Engineer: The target is UPF0102 protein HND50_14805, from Calditrichota bacterium.

Target sequence: MGNKTANQVLGKKGEQLAKKYLEQAGHNIIAENYRSGRSELDIISQKDSTVVVSEVKSFYSKPLGAAEFRVNKRKQQQIIKGVYGFLSENPKYEGQDVRLDVIVVDFSSYPANITHHQSAFYDDGDY

Starting minibinder: NNEEEKENKKVAKRARQMMFKFVKENPEIKDAEEFKEIQRKEIKKKFNPKQAEVAFKALEDHVRQMKELGLLQ

Co-folded model of the target and the binder:
Amino acid sequence: MGNKTANQVLGKKGEQLAKKYLEQAGHNIIAENYRSGRSELDIISQKDSTVVVSEVKSFYSKPLGAAEFRVNKRKQQQIIKGVYGFLSENPKYEGQDVRLDVIVVDFSSYPANITHHQSAFYDDGDY
Amino acid sequence: NNEEEKENKKVAKRARQMMFKFVKENPEIKDAEEFKEIQRKEIKKKFNPKQAEVAFKALEDHVRQMKELGLLQ
Repeated sequence: MGNKTANQVLGKKGEQLAKKYLEQAGHNIIAENYRSGRSELDIISQKDSTVVVSEVKSFYSKPLGAAEFRVNKRKQQQIIKGVYGFLSENPKYEGQDVRLDVIVVDFSSYPANITHHQSAFYDDGDY
Repeated sequence: NNEEEKENKKVAKRARQMMFKFVKENPEIKDAEEFKEIQRKEIKKKFNPKQAEVAFKALEDHVRQMKELGLLQ
């Protein structure tokens, strides 16, 4: 049995807190850690006929600078691939609007501070 | 006042970063009282007395957080 790193522990707890945050904000949770091909989607939820895929970023102390909610281009493409996989595997959600969010969980305070960045990135068709 | 609060936030941030770095580098140290004793010595060494009081408060929050995460016992 391998030991989890401190960063892995933070990530897992951050996802649990993000899920609770989304539920309290009126989201219905569809899936957590959804795997499609090589992609993993942290949280898939639905609110107001919109499918929301939330990438969760956990920090013990937020990095200085403006980019804590940014997801690099390669990761964005992986998430977008996963979204298409999810829709193909779950046809009842095809045709709904899809929104790609980032949830930042900052453990520098107790309780952790949560910041929700709606529509943090989108499928721009960059091939 | 606003300037003192900004300085206290910076001190608390420095202390939390130091302590979390220690957790990542020393995963075998899981006992909370041992961890506290080590960190109190480091805080006294790296922070002036006013800053050290802020850092000690951050240590208590840190230990509670690490216990909830299962990284300390």

Analyst: Every structure and binding outcome here is predicted, not measured.

Engineer: Does L71->M, in a binder loop, reduce binding?

Analyst: Yes, predicted binding falls. Methionine is more flexible than leucine, but neither design docks reliably, so contacts cannot explain the loss.

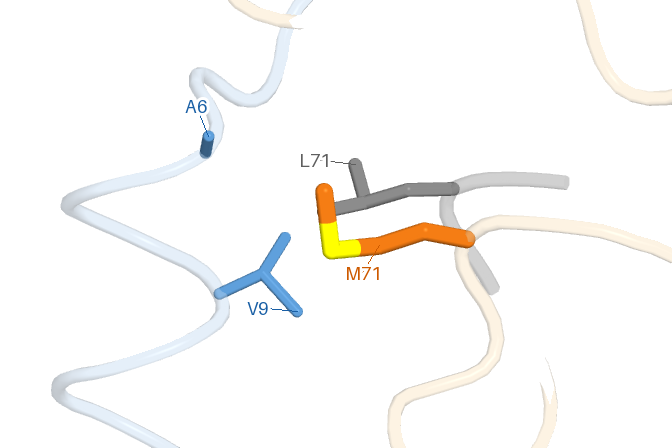
L71->M near target A6 and V9, with the old side chain gray, the new one orange and target residues blue. Each close-up shows one of several predicted models, with close polar atoms joined by dashes; only those that persist from model to model count as bonds in the text.

Engineer: I'm tempted to drop K13->R with K24->Q, both in binder helix 1. Would I miss a better binder?

Analyst: No, drop them; predicted binding declines. One keeps a positive charge and one removes it, but with the docking still uncertain, neither can be singled out.

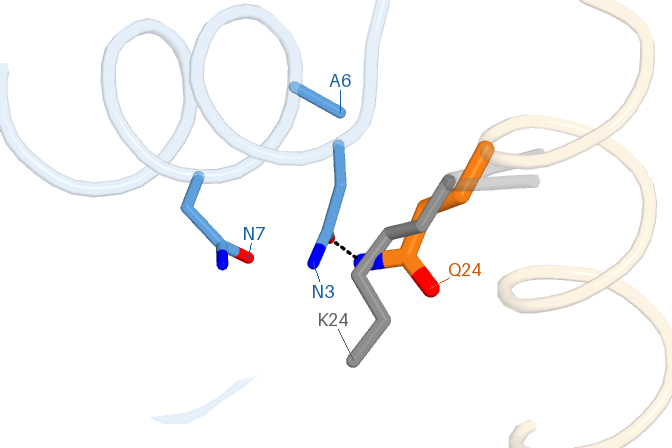
K24->Q near target N3, A6 and N7.

Engineer: Would R16->E, also in helix 1, bind weaker than the parent, or stronger?

Analyst: Weaker, by prediction. Reversing the charge yields no dependable placement, so the starting design remains the parent.

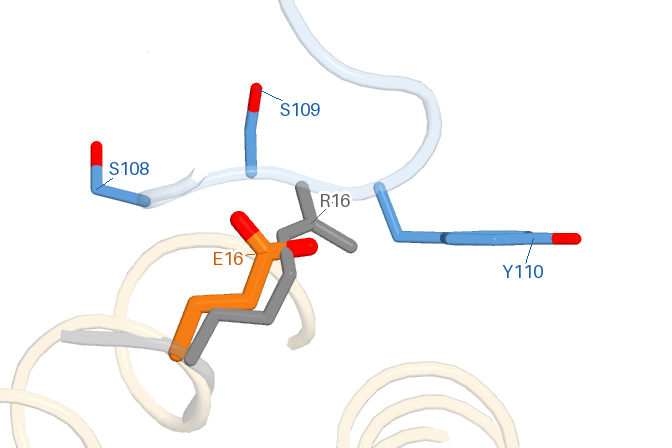
R16->E near target S108, S109 and Y110, with the old binder laid onto the new pose.

Engineer: Characterise the outcome of L69->F, in binder helix 3.

Analyst: Improved predicted binding, making this the new parent. A credible complex emerges, with F69 against target V9, L10, K13 and F107. The larger ring probably fills a mostly hydrophobic patch between the target's helix and loop.

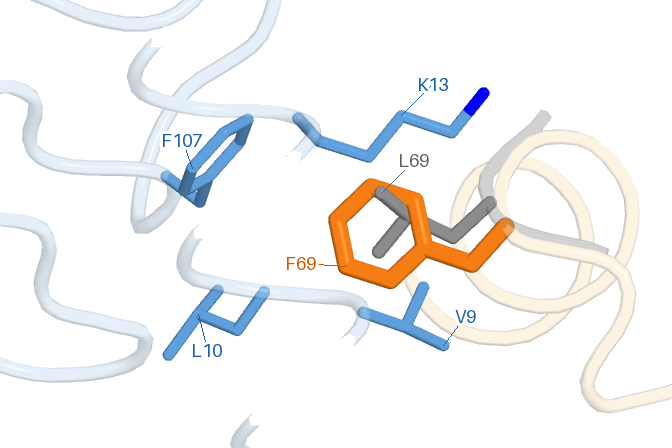
L69->F near target V9, L10, K13 and F107.

Engineer: Does the neighbouring E68->N bring stronger binding?

Analyst: No, modelled binding weakens greatly, and the docking becomes unreliable again. E68 only grazes target K13 and Y110. Its charge may attract that lysine, but such light contacts hardly explain so large a loss.

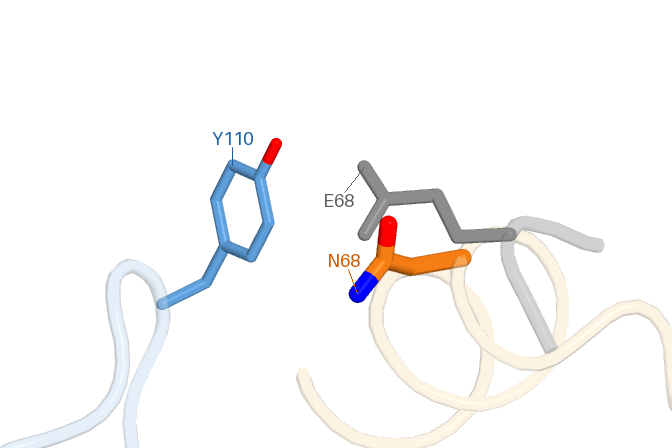
E68->N near target Y110.

Engineer: Does R16->L reduce binding?

Analyst: Yes, sharply, in the prediction. R16 hydrogen-bonds to the backbone of target Y60 and F107 and rests against Y60 and S108. Leucine's side chain cannot make those bonds, which may be why the variant finds no clear placement.

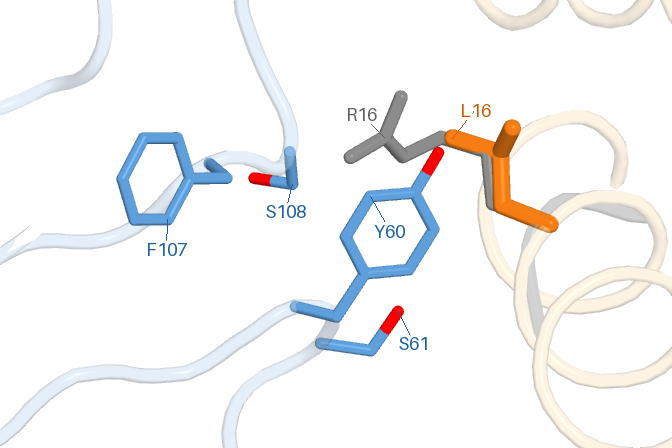
R16->L near target Y60, S61, F107 and S108, with the variant laid onto the parent's pose.

Engineer: Would skipping F20->W, in helix 1, mean missing a better binder?

Analyst: Yes, keep it; it is predicted to bind better. F20 touches target A6, L10 and Y60. W20 touches L10, Y60 and F107, and hydrogen-bonds to the F107 backbone, an advantage plausibly owed to its ring NH. The binder also shifts: its K13 reaches target S108, and its R16 trades target Y60 for S109 and Y110.

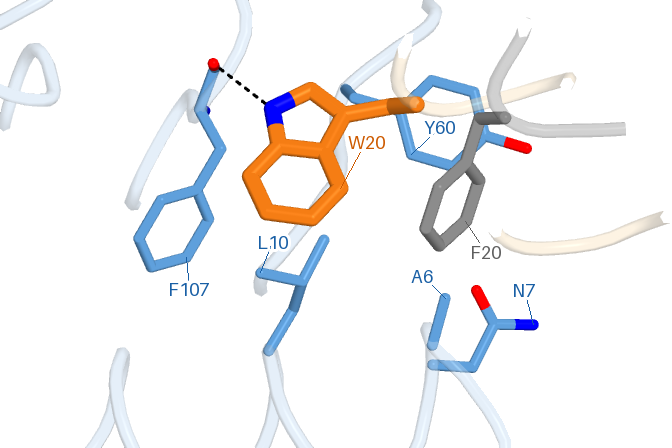
F20->W near target A6, N7, L10, Y60 and F107.

Engineer: Would F69->M bind weaker than this new parent, or stronger?

Analyst: Weaker is the expectation. Methionine retains target V9, K13 and F107 but loses L10. Like the original leucine, it probably fills this patch less well than a broad ring.

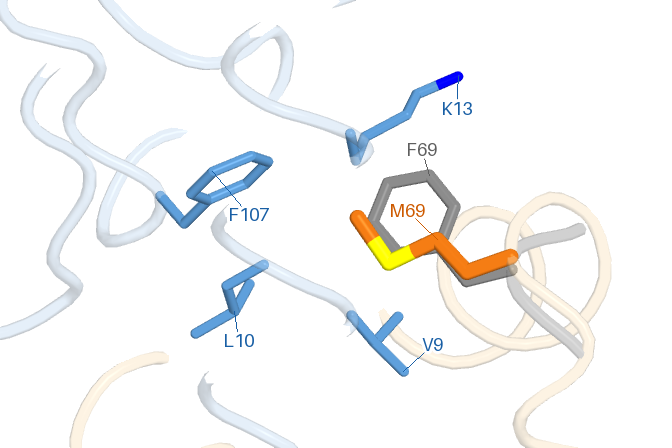
F69->M near target V9, L10, K13 and F107.

Engineer: Characterise the outcome of K21->R, in helix 1.

Analyst: Essentially unchanged predicted binding, so the parent stays. Lysine brushes target Y60, and arginine brushes Y60 and S61. Neither long, positive side chain engages firmly.

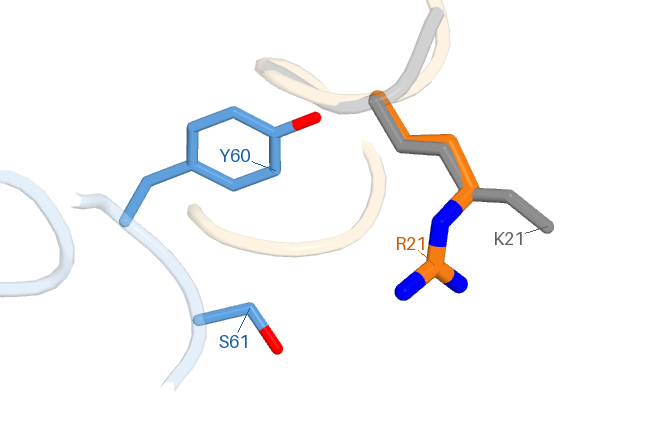
K21->R near target Y60 and S61.

Engineer: Does K21->D bring stronger binding?

Analyst: Yes, computed binding strengthens, and D21 is carried forward. A glancing contact with target Y60 becomes packing plus a hydrogen bond. The short carboxylate can accept a bond from the tyrosine hydroxyl, which likely sets it apart from lysine and arginine.

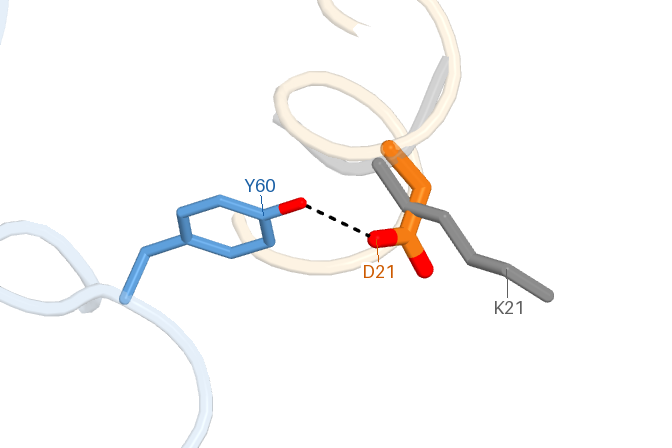
K21->D near target Y60.

Engineer: Does K24->P reduce binding?

Analyst: Yes, predicted binding drops. Lysine skims target A6, N7 and Y60, while proline skims only A6. Proline also lacks a backbone NH and may disturb helix 1.

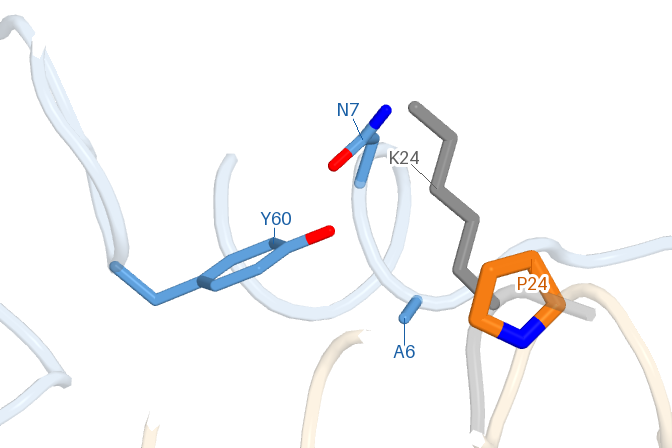
K24->P near target A6, N7 and Y60.

Engineer: I'm tempted to drop D61->I with H62->F, in binder helix 3. Would I miss a better binder?

Analyst: Yes, keep both; modelled binding improves. Isoleucine lies against target Y110, as aspartate does, and its hydrocarbon may suit the ring better. Binder position 62 has no consistent target contact before or after. Binder L71 gains target A6, while F69 loses target L10. This variant alone cannot divide the credit.

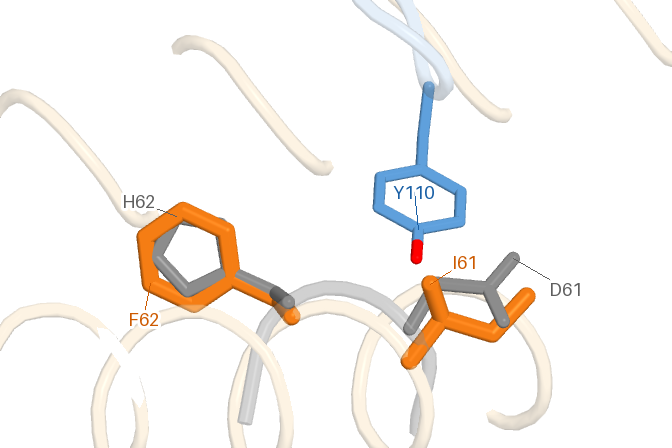
D61->I and H62->F, with target Y110.

Engineer: Would reverting with I61->D, leaving F62 in place, bind weaker or stronger?

Analyst: Far weaker, by prediction, so isoleucine matters, at least alongside F62. Aspartate still meets target Y110, but the binder moves. Its R16 loses Y110, and its W20 loses the bond to target F107. Binder Q17, W20 and F62 pick up target S61, A6 and Y60 respectively, apparently without compensating.

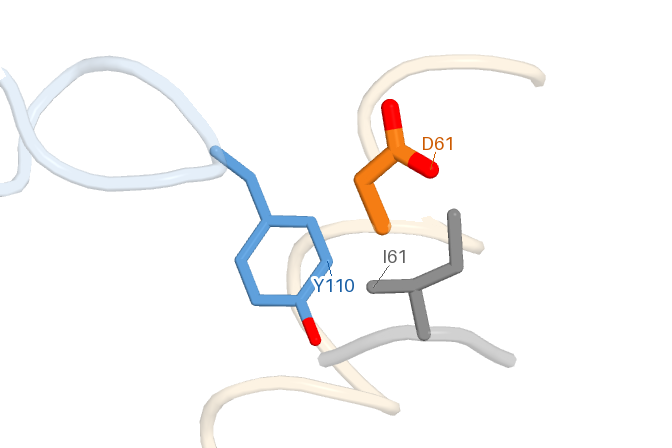
I61->D near target Y110.

Engineer: Characterise the outcome of I61->F.

Analyst: Severely impaired predicted binding. Phenylalanine also contacts target Y110, but binder Q17 and W20 lose their bonds to the target backbone, and R16 loses target S109. Instead, W20 meets target A6, and binder F62 and Q65 engage target Y60. Hydrophobicity alone seems insufficient; the ring may be too bulky.

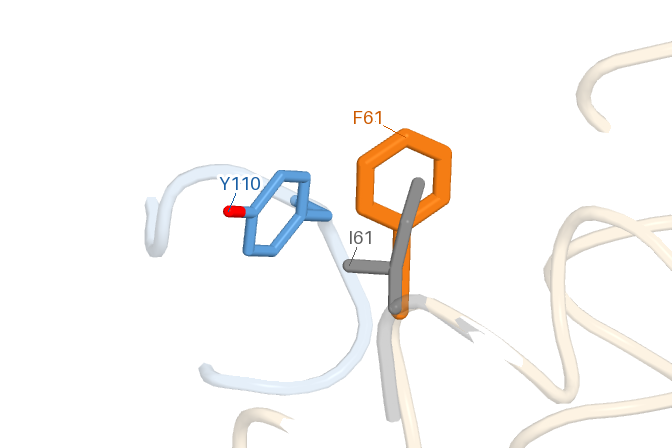
I61->F near target Y110.

Engineer: Does the binder mutation K13->H bring stronger binding?

Analyst: No, it is expected to bind much more weakly. Lysine lies against target S108, whereas histidine meets target S61 in a shifted complex. Binder R16 loses target S109 and Y110, and Q17 loses its bond to target Y60. The same alternative contacts appear as with I61->F, suggesting a shared, poorer arrangement.

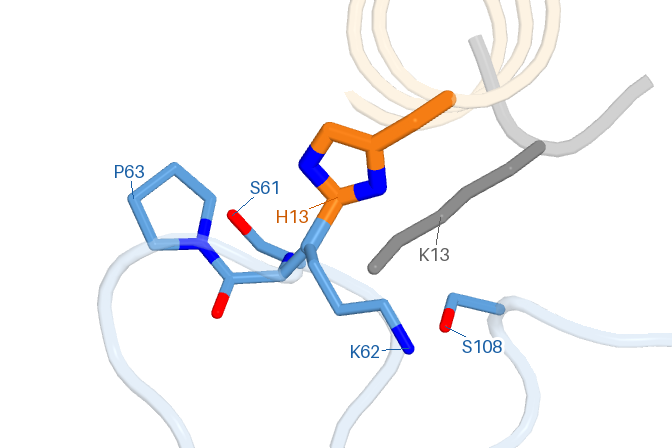
Binder K13->H near target S61, K62, P63 and S108.

Engineer: Does K13->E with R16->Q reduce binding?

Analyst: Yes, computed binding falls. Binder position 13 moves from target S108 to S109. Q16 keeps target S108 and S109 and bonds to the F107 and S109 backbone, but lacks arginine's contact with Y110. Binder Q17 also loses its bond to target Y60. Shorter reach or altered charge may outweigh the new bonds, though neither mutation can be blamed alone.

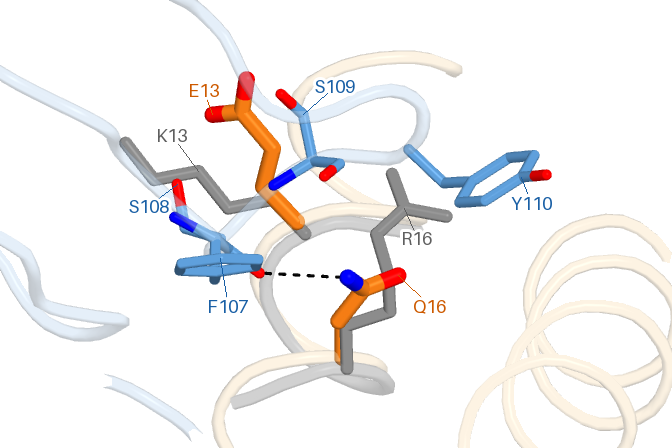
Binder R16->Q and K13->E near target F107, S108, S109 and Y110.

Engineer: Would leaving out K10->R, in helix 1, mean missing a better binder?

Analyst: No, predicted binding is about the same, so the parent stays. The charge is preserved, and neither side chain makes lasting contact with the target.

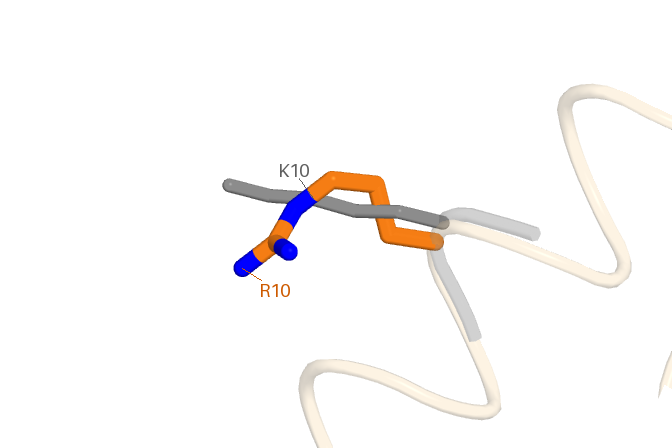
K10->R, with no target residue close enough to be drawn.

Engineer: Which design comes out best overall?

Analyst: The one carrying F20->W, K21->D, D61->I, H62->F and L69->F. It is predicted to bind far better than the start, with a confidently modelled interface.

Final sequence: NNEEEKENKKVAKRARQMMWDFVKENPEIKDAEEFKEIQRKEIKKKFNPKQAEVAFKALEIFVRQMKEFGLLQ

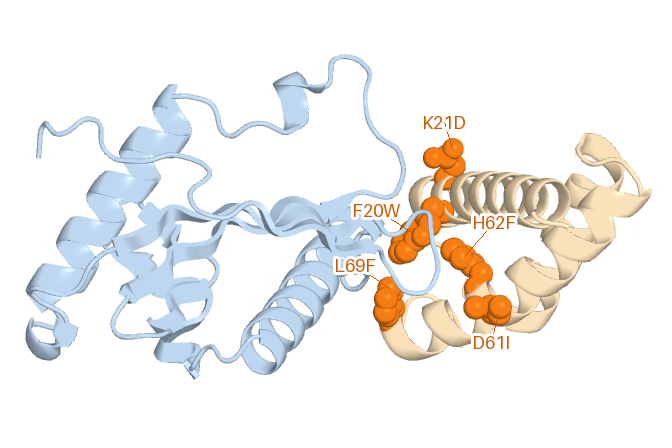
The whole final complex, with the target pale blue, the binder pale orange and side chains that differ from the start as orange spheres.

Engineer: What does this target want from a binder?

Analyst: The predictions favor two aromatic anchors. Tryptophan at binder position 20 sits against target L10, Y60 and F107 and bonds to the F107 backbone. Phenylalanine at 69 covers target V9, K13 and F107. They also favor aspartate at 21 to bond with target Y60, and a compact, branched isoleucine at 61 against target Y110. Binder F62 accompanies it, with no demonstrated benefit of its own.

Around these, long polar side chains line the target's loops: binder K13 on S108, R16 across S108 to Y110, Q17 bonding to the Y60 backbone, and Q65 on Y110. Binder K24 and L71 meet the target's helix at A6, and binder E68 is worth retaining despite its faint contacts.

The predictions argue against methionine at binder positions 69 or 71, aspartate or phenylalanine at 61, asparagine at 68, proline at 24, histidine at 13, and leucine or glutamate at 16.